# Substitutions in a minibinder against an AsnC-type protein from Marinibactrum halimedae

The target is an HTH asnC-type domain-containing protein from Marinibactrum halimedae. The site combines a β-strand, whose backbone is available for pairing, with a largely hydrophobic surface formed by neighbouring helix and loop residues.

Target sequence: MNSFDMDRCDKAIIDSLQRDGKLTNQELATRVNLSPAPCLRRVKRLEKEGVIKGYTCLVNRVALGAHLLAFVQVSLNRHTIDATELFNEFVERCEQVIECYSTSGEYDYLLKVVAHDMVEMEDFLLHELMAMNVISTANTNFVLGERKHTTVIPDLRRKK

Starting binder, 64 residues: MELDGVMSFRAAKRIYEALLALYLANPDYELSATFHIRPSKDGGPEIRAHFRFIPRSEARRARR

All structures and binding effects here are computed predictions, not experimental findings. Every residue numbered above 100 belongs to the target, and the others named belong to the binder.

In the starting design, the binder's second strand pairs with the target strand through backbone hydrogen bonds from F35 to T140 and from I37 to A138. Its first helix lays F9, K13, Y16 and Y23 across the adjoining surface. Each mutant is made from, and compared with, the best design so far, which I call the parent.

## Y16D and R38E

Given Y16D and R38E, predicted binding drops sharply. In the parent, Y16 rests on the target's M118, F142 and L144, while R38 on the pairing strand lies against T137. The mutant cannot be placed reliably, so its contacts are unknown. Putting a short, charged aspartate against a hydrophobic patch is a plausible cause, but the charge reversal at 38 may contribute too.

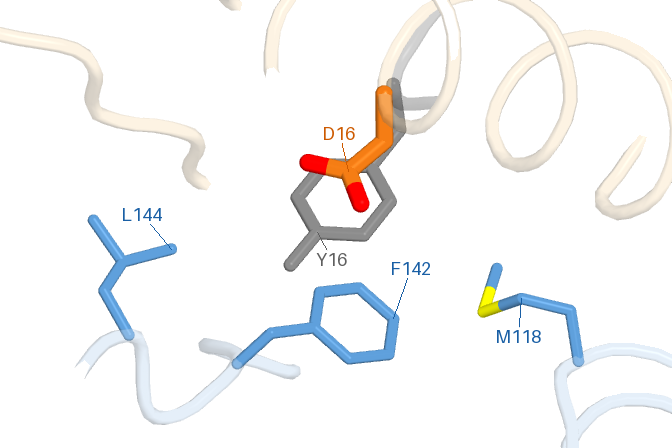
Y16D, overlaid on the parent's pose, with the old side chain gray, the new one orange and target residues M118, F142 and L144 blue. In every panel, a dashed line is a polar contact in that particular model; the text goes by what most predictions agree on, which may be fewer bonds.

## L31I

If the binder is given L31I, it is expected to bind worse. Either side chain at this second-strand position touches the target's L144, but the mutant loses the contact of Y23 with L144 and the backbone hydrogen bond from A33 to N141. A new bond from H36 to N139 apparently does not compensate. Isoleucine branches closer to the backbone than leucine, which may disturb the fit of its neighbours.

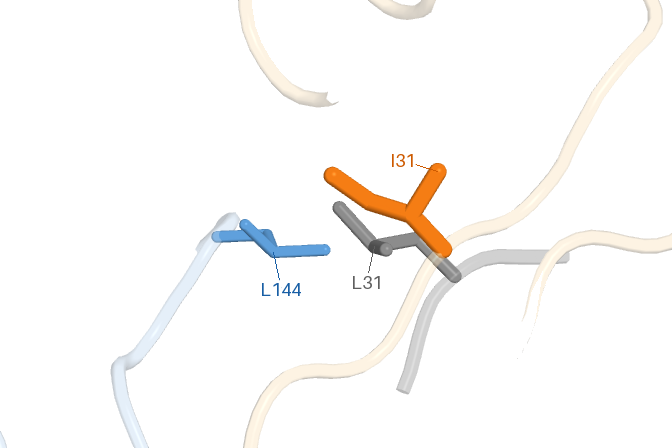
L31I beside the target's L144.

## F9A and H36N

Predicted affinity after F9A and H36N stands far below the parent's. The ring of F9 covers the target's M118, E122 and L126, whereas alanine reaches only E122. On the pairing strand, N36 forms hydrogen bonds to T137 and N139, which histidine only grazes. Binder I47 also picks up L126, and the A33 bond to N141 goes. Lost hydrophobic packing seems the likelier problem, although this pair alone cannot separate the two effects.

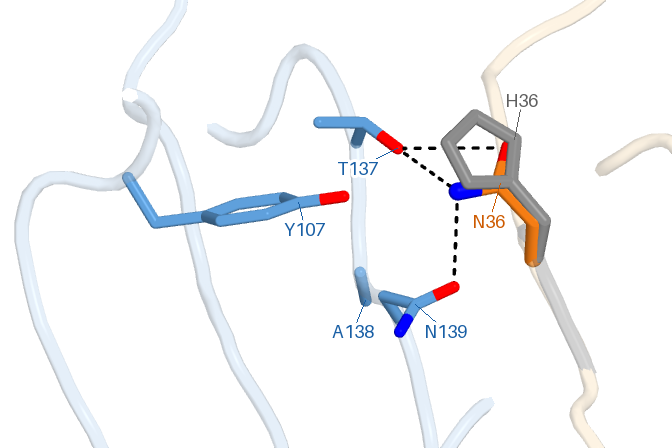
H36N with target residues Y107, T137, A138 and N139.

## F9N

Were the binder to take on F9N, the predicted result would be a large loss of binding. No dependable bound arrangement emerges for this mutant. Since the substitution comes alone, it does show that position 9 is sensitive. Presumably a small polar amide cannot replace an aromatic ring against the target's M118 and L126.

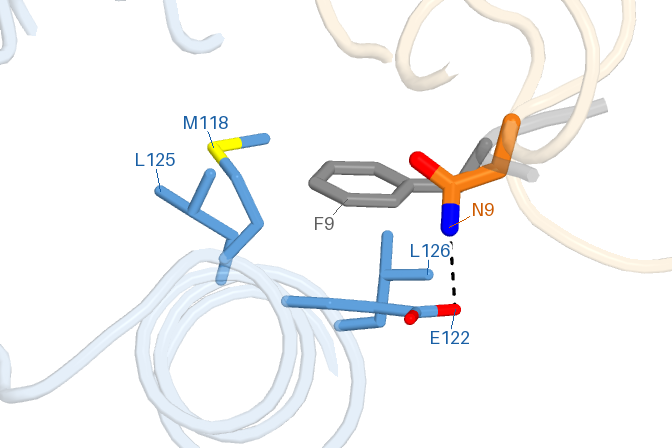
F9N with target residues M118, E122, L125 and L126.

## F9N and I37R

The modelled affinity of the F9N and I37R mutant is seemingly far lower than the parent's, and its placement is again uncertain. I37 normally does two jobs: its backbone pairs with the target's A138, and its side chain nestles among L125, L126 and M130. Arginine looks poorly suited to that greasy surface, but F9N is already very damaging alone, so the cost of I37R cannot be read from this.

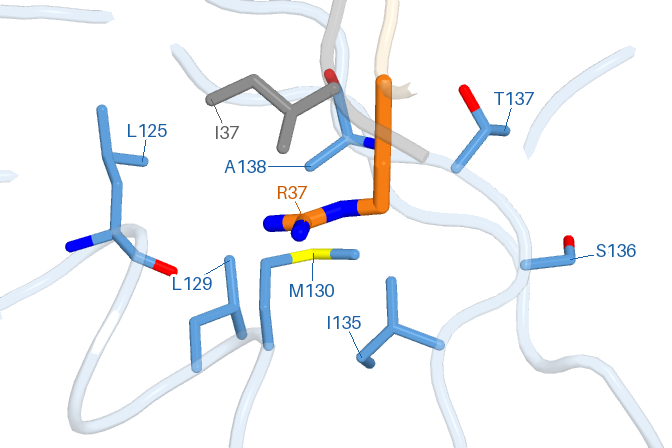
I37R, overlaid on the parent's pose, with target residues including L125, M130 and A138.

## A33E

Versus the parent, A33E is predicted to bind about equally well. Glutamate keeps this strand position's backbone bond to the target's N141, and also leans on F142 and hydrogen-bonds to its backbone. Elsewhere, H36 bonds to N139 and I37 gains packing against A138. The cost of stripping water from a carboxylate may cancel these gains. The substitution is not kept.

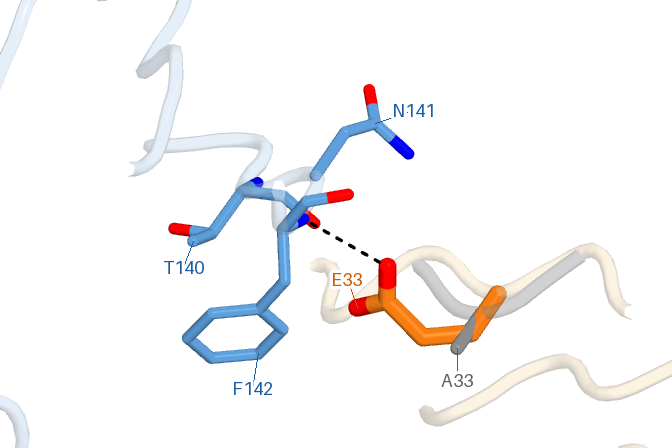
A33E alongside the target's T140, N141 and F142.

## H36N

With H36N alone, computed binding rises. Histidine only brushes the target's Y107, T137, A138 and N139, while asparagine makes a hydrogen bond to N139. A compact amide that can both donate and accept seems well matched to the polar side chains across the strand pair. This also points to F9A as the harmful half of the earlier double mutant. The H36N design becomes the parent.

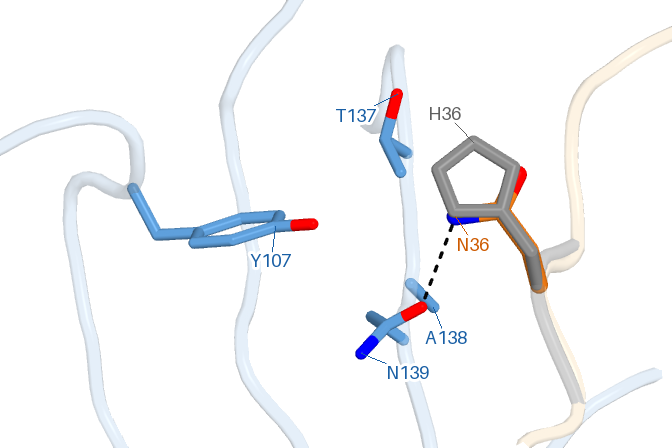
H36N facing the target's Y107, T137, A138 and N139.

## S8T

If the binder is given S8T, it is expected to bind much as before. Position 8 is in a loop just ahead of the first helix, and neither residue makes lasting contact with the target. The extra methyl group presumably has nothing to engage, and serine stays.

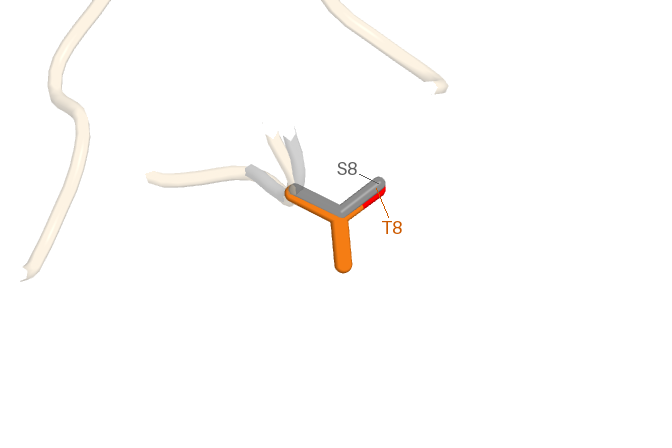
S8T, with no target residue near enough to be drawn.

## A33H and I37A

Computed affinity after A33H and I37A stands below the parent's. H33 keeps the backbone bond to the target's N141, adds a bond to the F142 backbone, and touches F142 and L144. A37 still pairs with A138 and reaches M130, but gives up L125 and L126. Binder F9 also loses a contact it has with L125 in the parent, and R56 approaches the similarly charged R147. The shrunken side chain at 37 is a reasonable suspect, though it is not isolated here.

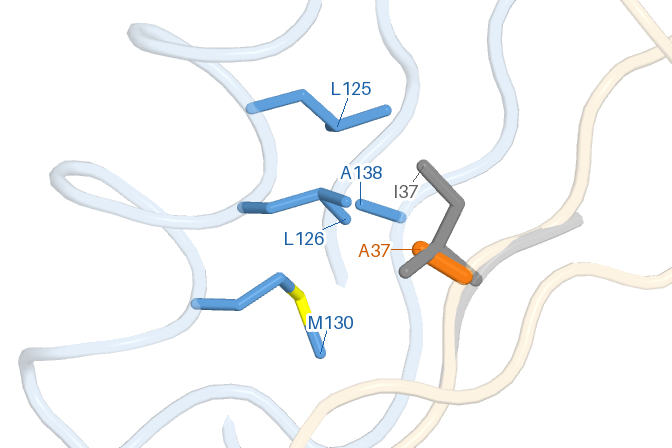
I37A with target residues L125, L126, M130 and A138.

## L31F and R38Y

Were the binder to take on L31F and R38Y, a loss of binding would be expected. Both strand positions keep their target partners, L144 for F31 and T137 for Y38, but the A33 backbone bond to N141 disappears. The rings gain no new partners and may shift the strand slightly. The contacts do not reveal which is responsible.

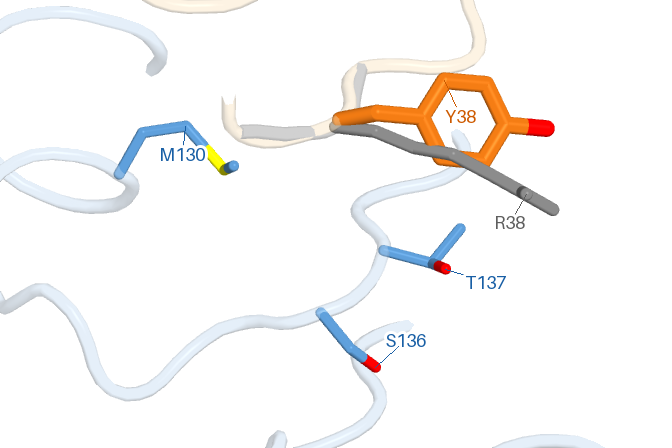
R38Y near the target's M130, S136 and T137.

## Y16L and P39L

The Y16L and P39L mutant appears to have far lower predicted affinity than the parent. L16 retains the target's M118 and F142 but falls short of L144. At the end of the pairing strand, L39 keeps M130 and loses S136. The A33 bond to N141 and the P45 contact with M130 also go, and R56 nears R147. Loosening both ends of the interface together could explain the size of the drop.

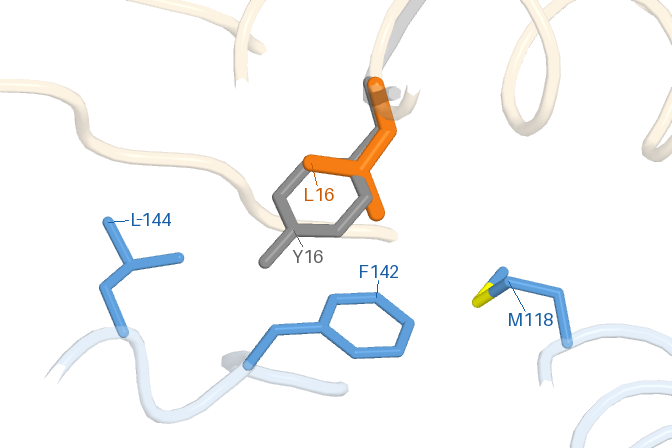
Y16L against the target's M118, F142 and L144.

## S40T

Versus the parent, S40T binds about equally well in the prediction. Although position 40 directly follows P39 on the second strand, neither serine nor threonine engages the target consistently. The parent is unchanged.

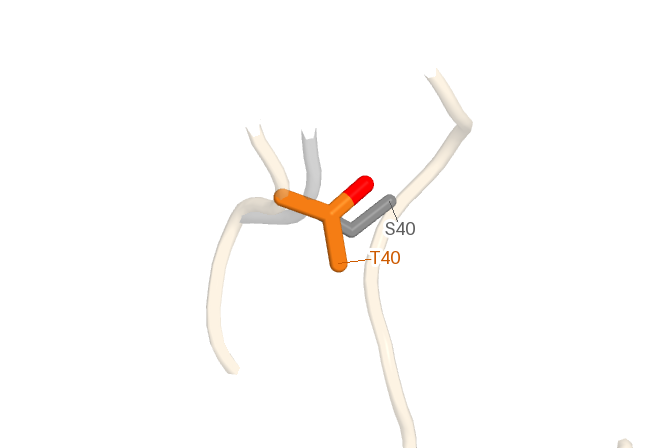
S40T, with no target residue within drawing range.

## Y23N and L31F

Given Y23N and L31F, modelled binding drops. In the parent, Y23 from the helix and L31 from the strand both meet the target's L144. F31 still does, but the shorter N23 has no stable partner. R56 moves near R147, and the A33 bond to N141 is lost, as in the earlier mutants at position 31. Either thinner cover of L144 or a poorly fitting ring could be at fault.

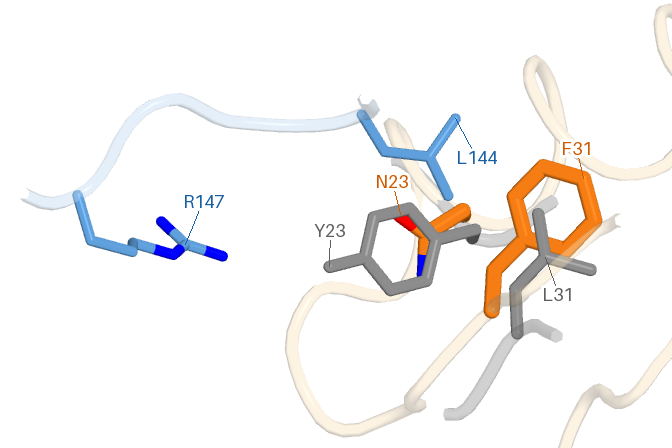
Y23N and L31F with the target's L144 and R147.

## F9M and P39A

If the binder is given F9M and P39A, it is predicted to bind worse. Methionine holds the target's E122 and L126 but misses M118 and L125. Alanine, unlike proline, has a backbone NH, and A39 gains a backbone hydrogen bond with S136 while losing M130. Binder K13 forms a salt bridge with E122 and E17 touches M118, but the A33 bond to N141 goes. The added contacts apparently fail to repay the lost ones.

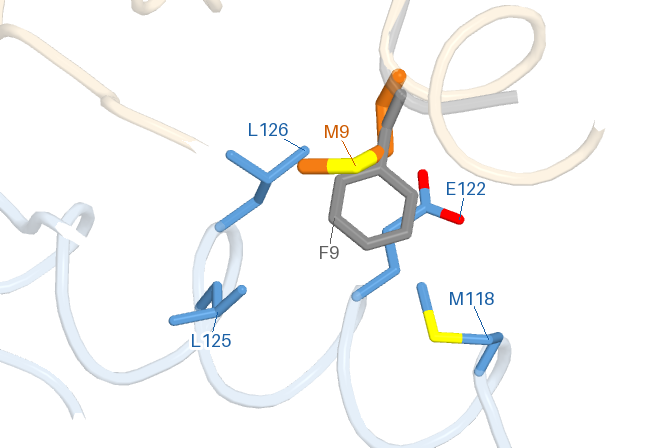
F9M among the target's M118, E122, L125 and L126.

## K13A and P45N

Predicted affinity after K13A and P45N stands above the parent's. A13 on the helix still touches the target's M118, and N45 on the third strand still meets L126 and M130. Nearby, F9 trades L126 for M121, Y16 leaves M118, and R56 comes close to R147.

These contacts do not readily explain the gain. Removing a long lysine or a rigid proline may let the binder settle differently, but neither substitution can take the credit alone. Both join H36N in the new parent.

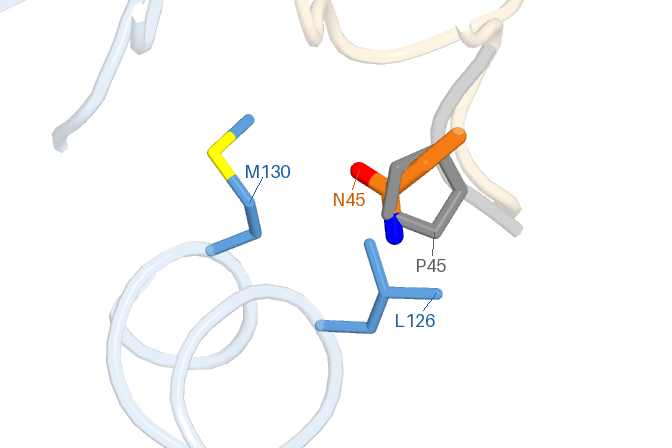
P45N next to the target's L126 and M130.

## F9N and L31F

Were this parent to take on F9N and L31F, the computed result would be a large loss of binding. N9 hydrogen-bonds to the target's E122 and touches L126, but abandons M118, M121 and L125. F31 stays on L144, while Y16 swaps L144 for M118. I37 gains a backbone bond to T137 and A33 loses its bond to N141. The outcome agrees with F9N alone, suggesting that a polar contact is a poor exchange for the ring.

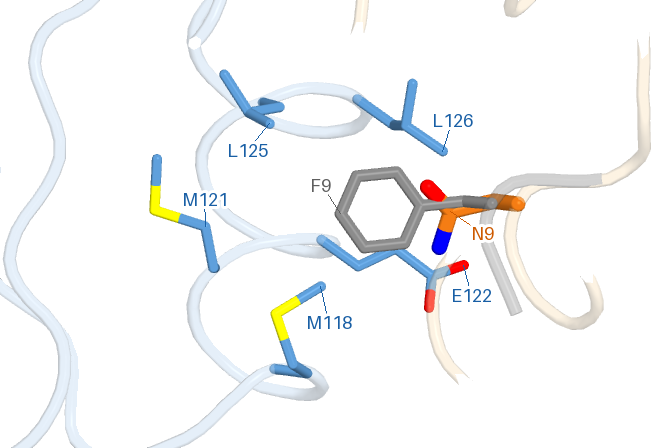
F9N with target residues M118, M121, E122, L125 and L126.

## I54L

The I54L mutant's predicted affinity is seemingly about the same as the parent's. Neither side chain at this third-strand position has a persistent target contact. F9 regains L126 and Y16 regains M118 without evident benefit, so small shifts like these deserve cautious reading. Isoleucine stays.

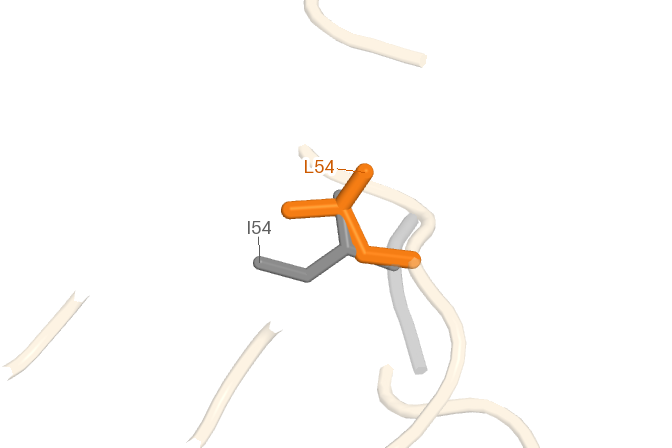
I54L, with no target residue close enough to show.

## Y16F

Versus the parent, Y16F is expected to bind about equally well. Phenylalanine keeps the target's F142 and L144 and also reaches M118. That suggests the ring does the useful work here and the hydroxyl is dispensable. With no clear gain, tyrosine is retained.

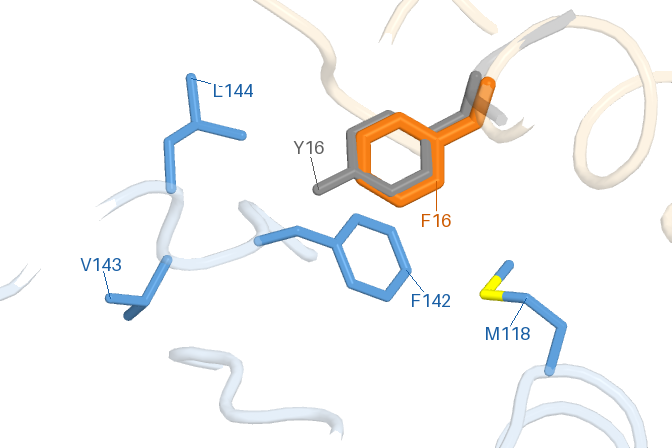
Y16F with the target's M118, F142, V143 and L144.

## The resulting design and what the target wants

The best design carries K13A, H36N and P45N, and is predicted to bind far better than the starting binder.

Final sequence: MELDGVMSFRAAARIYEALLALYLANPDYELSATFNIRPSKDGGNEIRAHFRFIPRSEARRARR

Its interface is modelled with confidence. Binder N36 hydrogen-bonds to both T137 and N139, T34 bonds to N141, and Y23 bonds to R147.

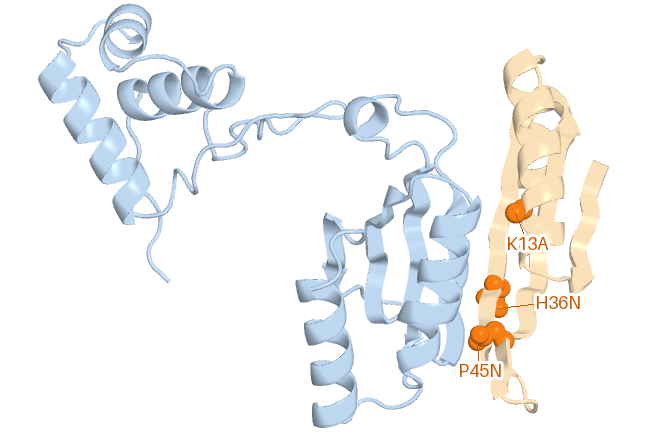
The final complex, with the target pale blue, the binder pale orange and the side chains that differ from the start as orange spheres.

The predictions favor a binder that pairs with the target strand through the backbones of F35 and I37, with a compact polar residue, asparagine, between them. They also favor preserving the backbone bond from A33 to N141, which is missing in many of the poorer mutants.

Beside that strand, they favor well-fitted hydrophobic side chains: phenylalanine at 9 against the target helix around M118 and L125, an aromatic ring at 16 over F142 and L144, and leucine at 31 against L144. Keeping I37 on L125, L126 and M130 also looks sensible, as does keeping Y23 and P39, though that evidence comes only from double mutants. A13 and N45 are likewise supported only as a pair.

The changes to avoid, on these predictions, are small or polar residues at 9, reshaping L31, and probably placing charges against the hydrophobic patches at 16 and 37. Conservative substitutions at 8, 40 and 54 make little difference, and extra hydrogen bonds do not appear to make up for lost hydrophobic packing.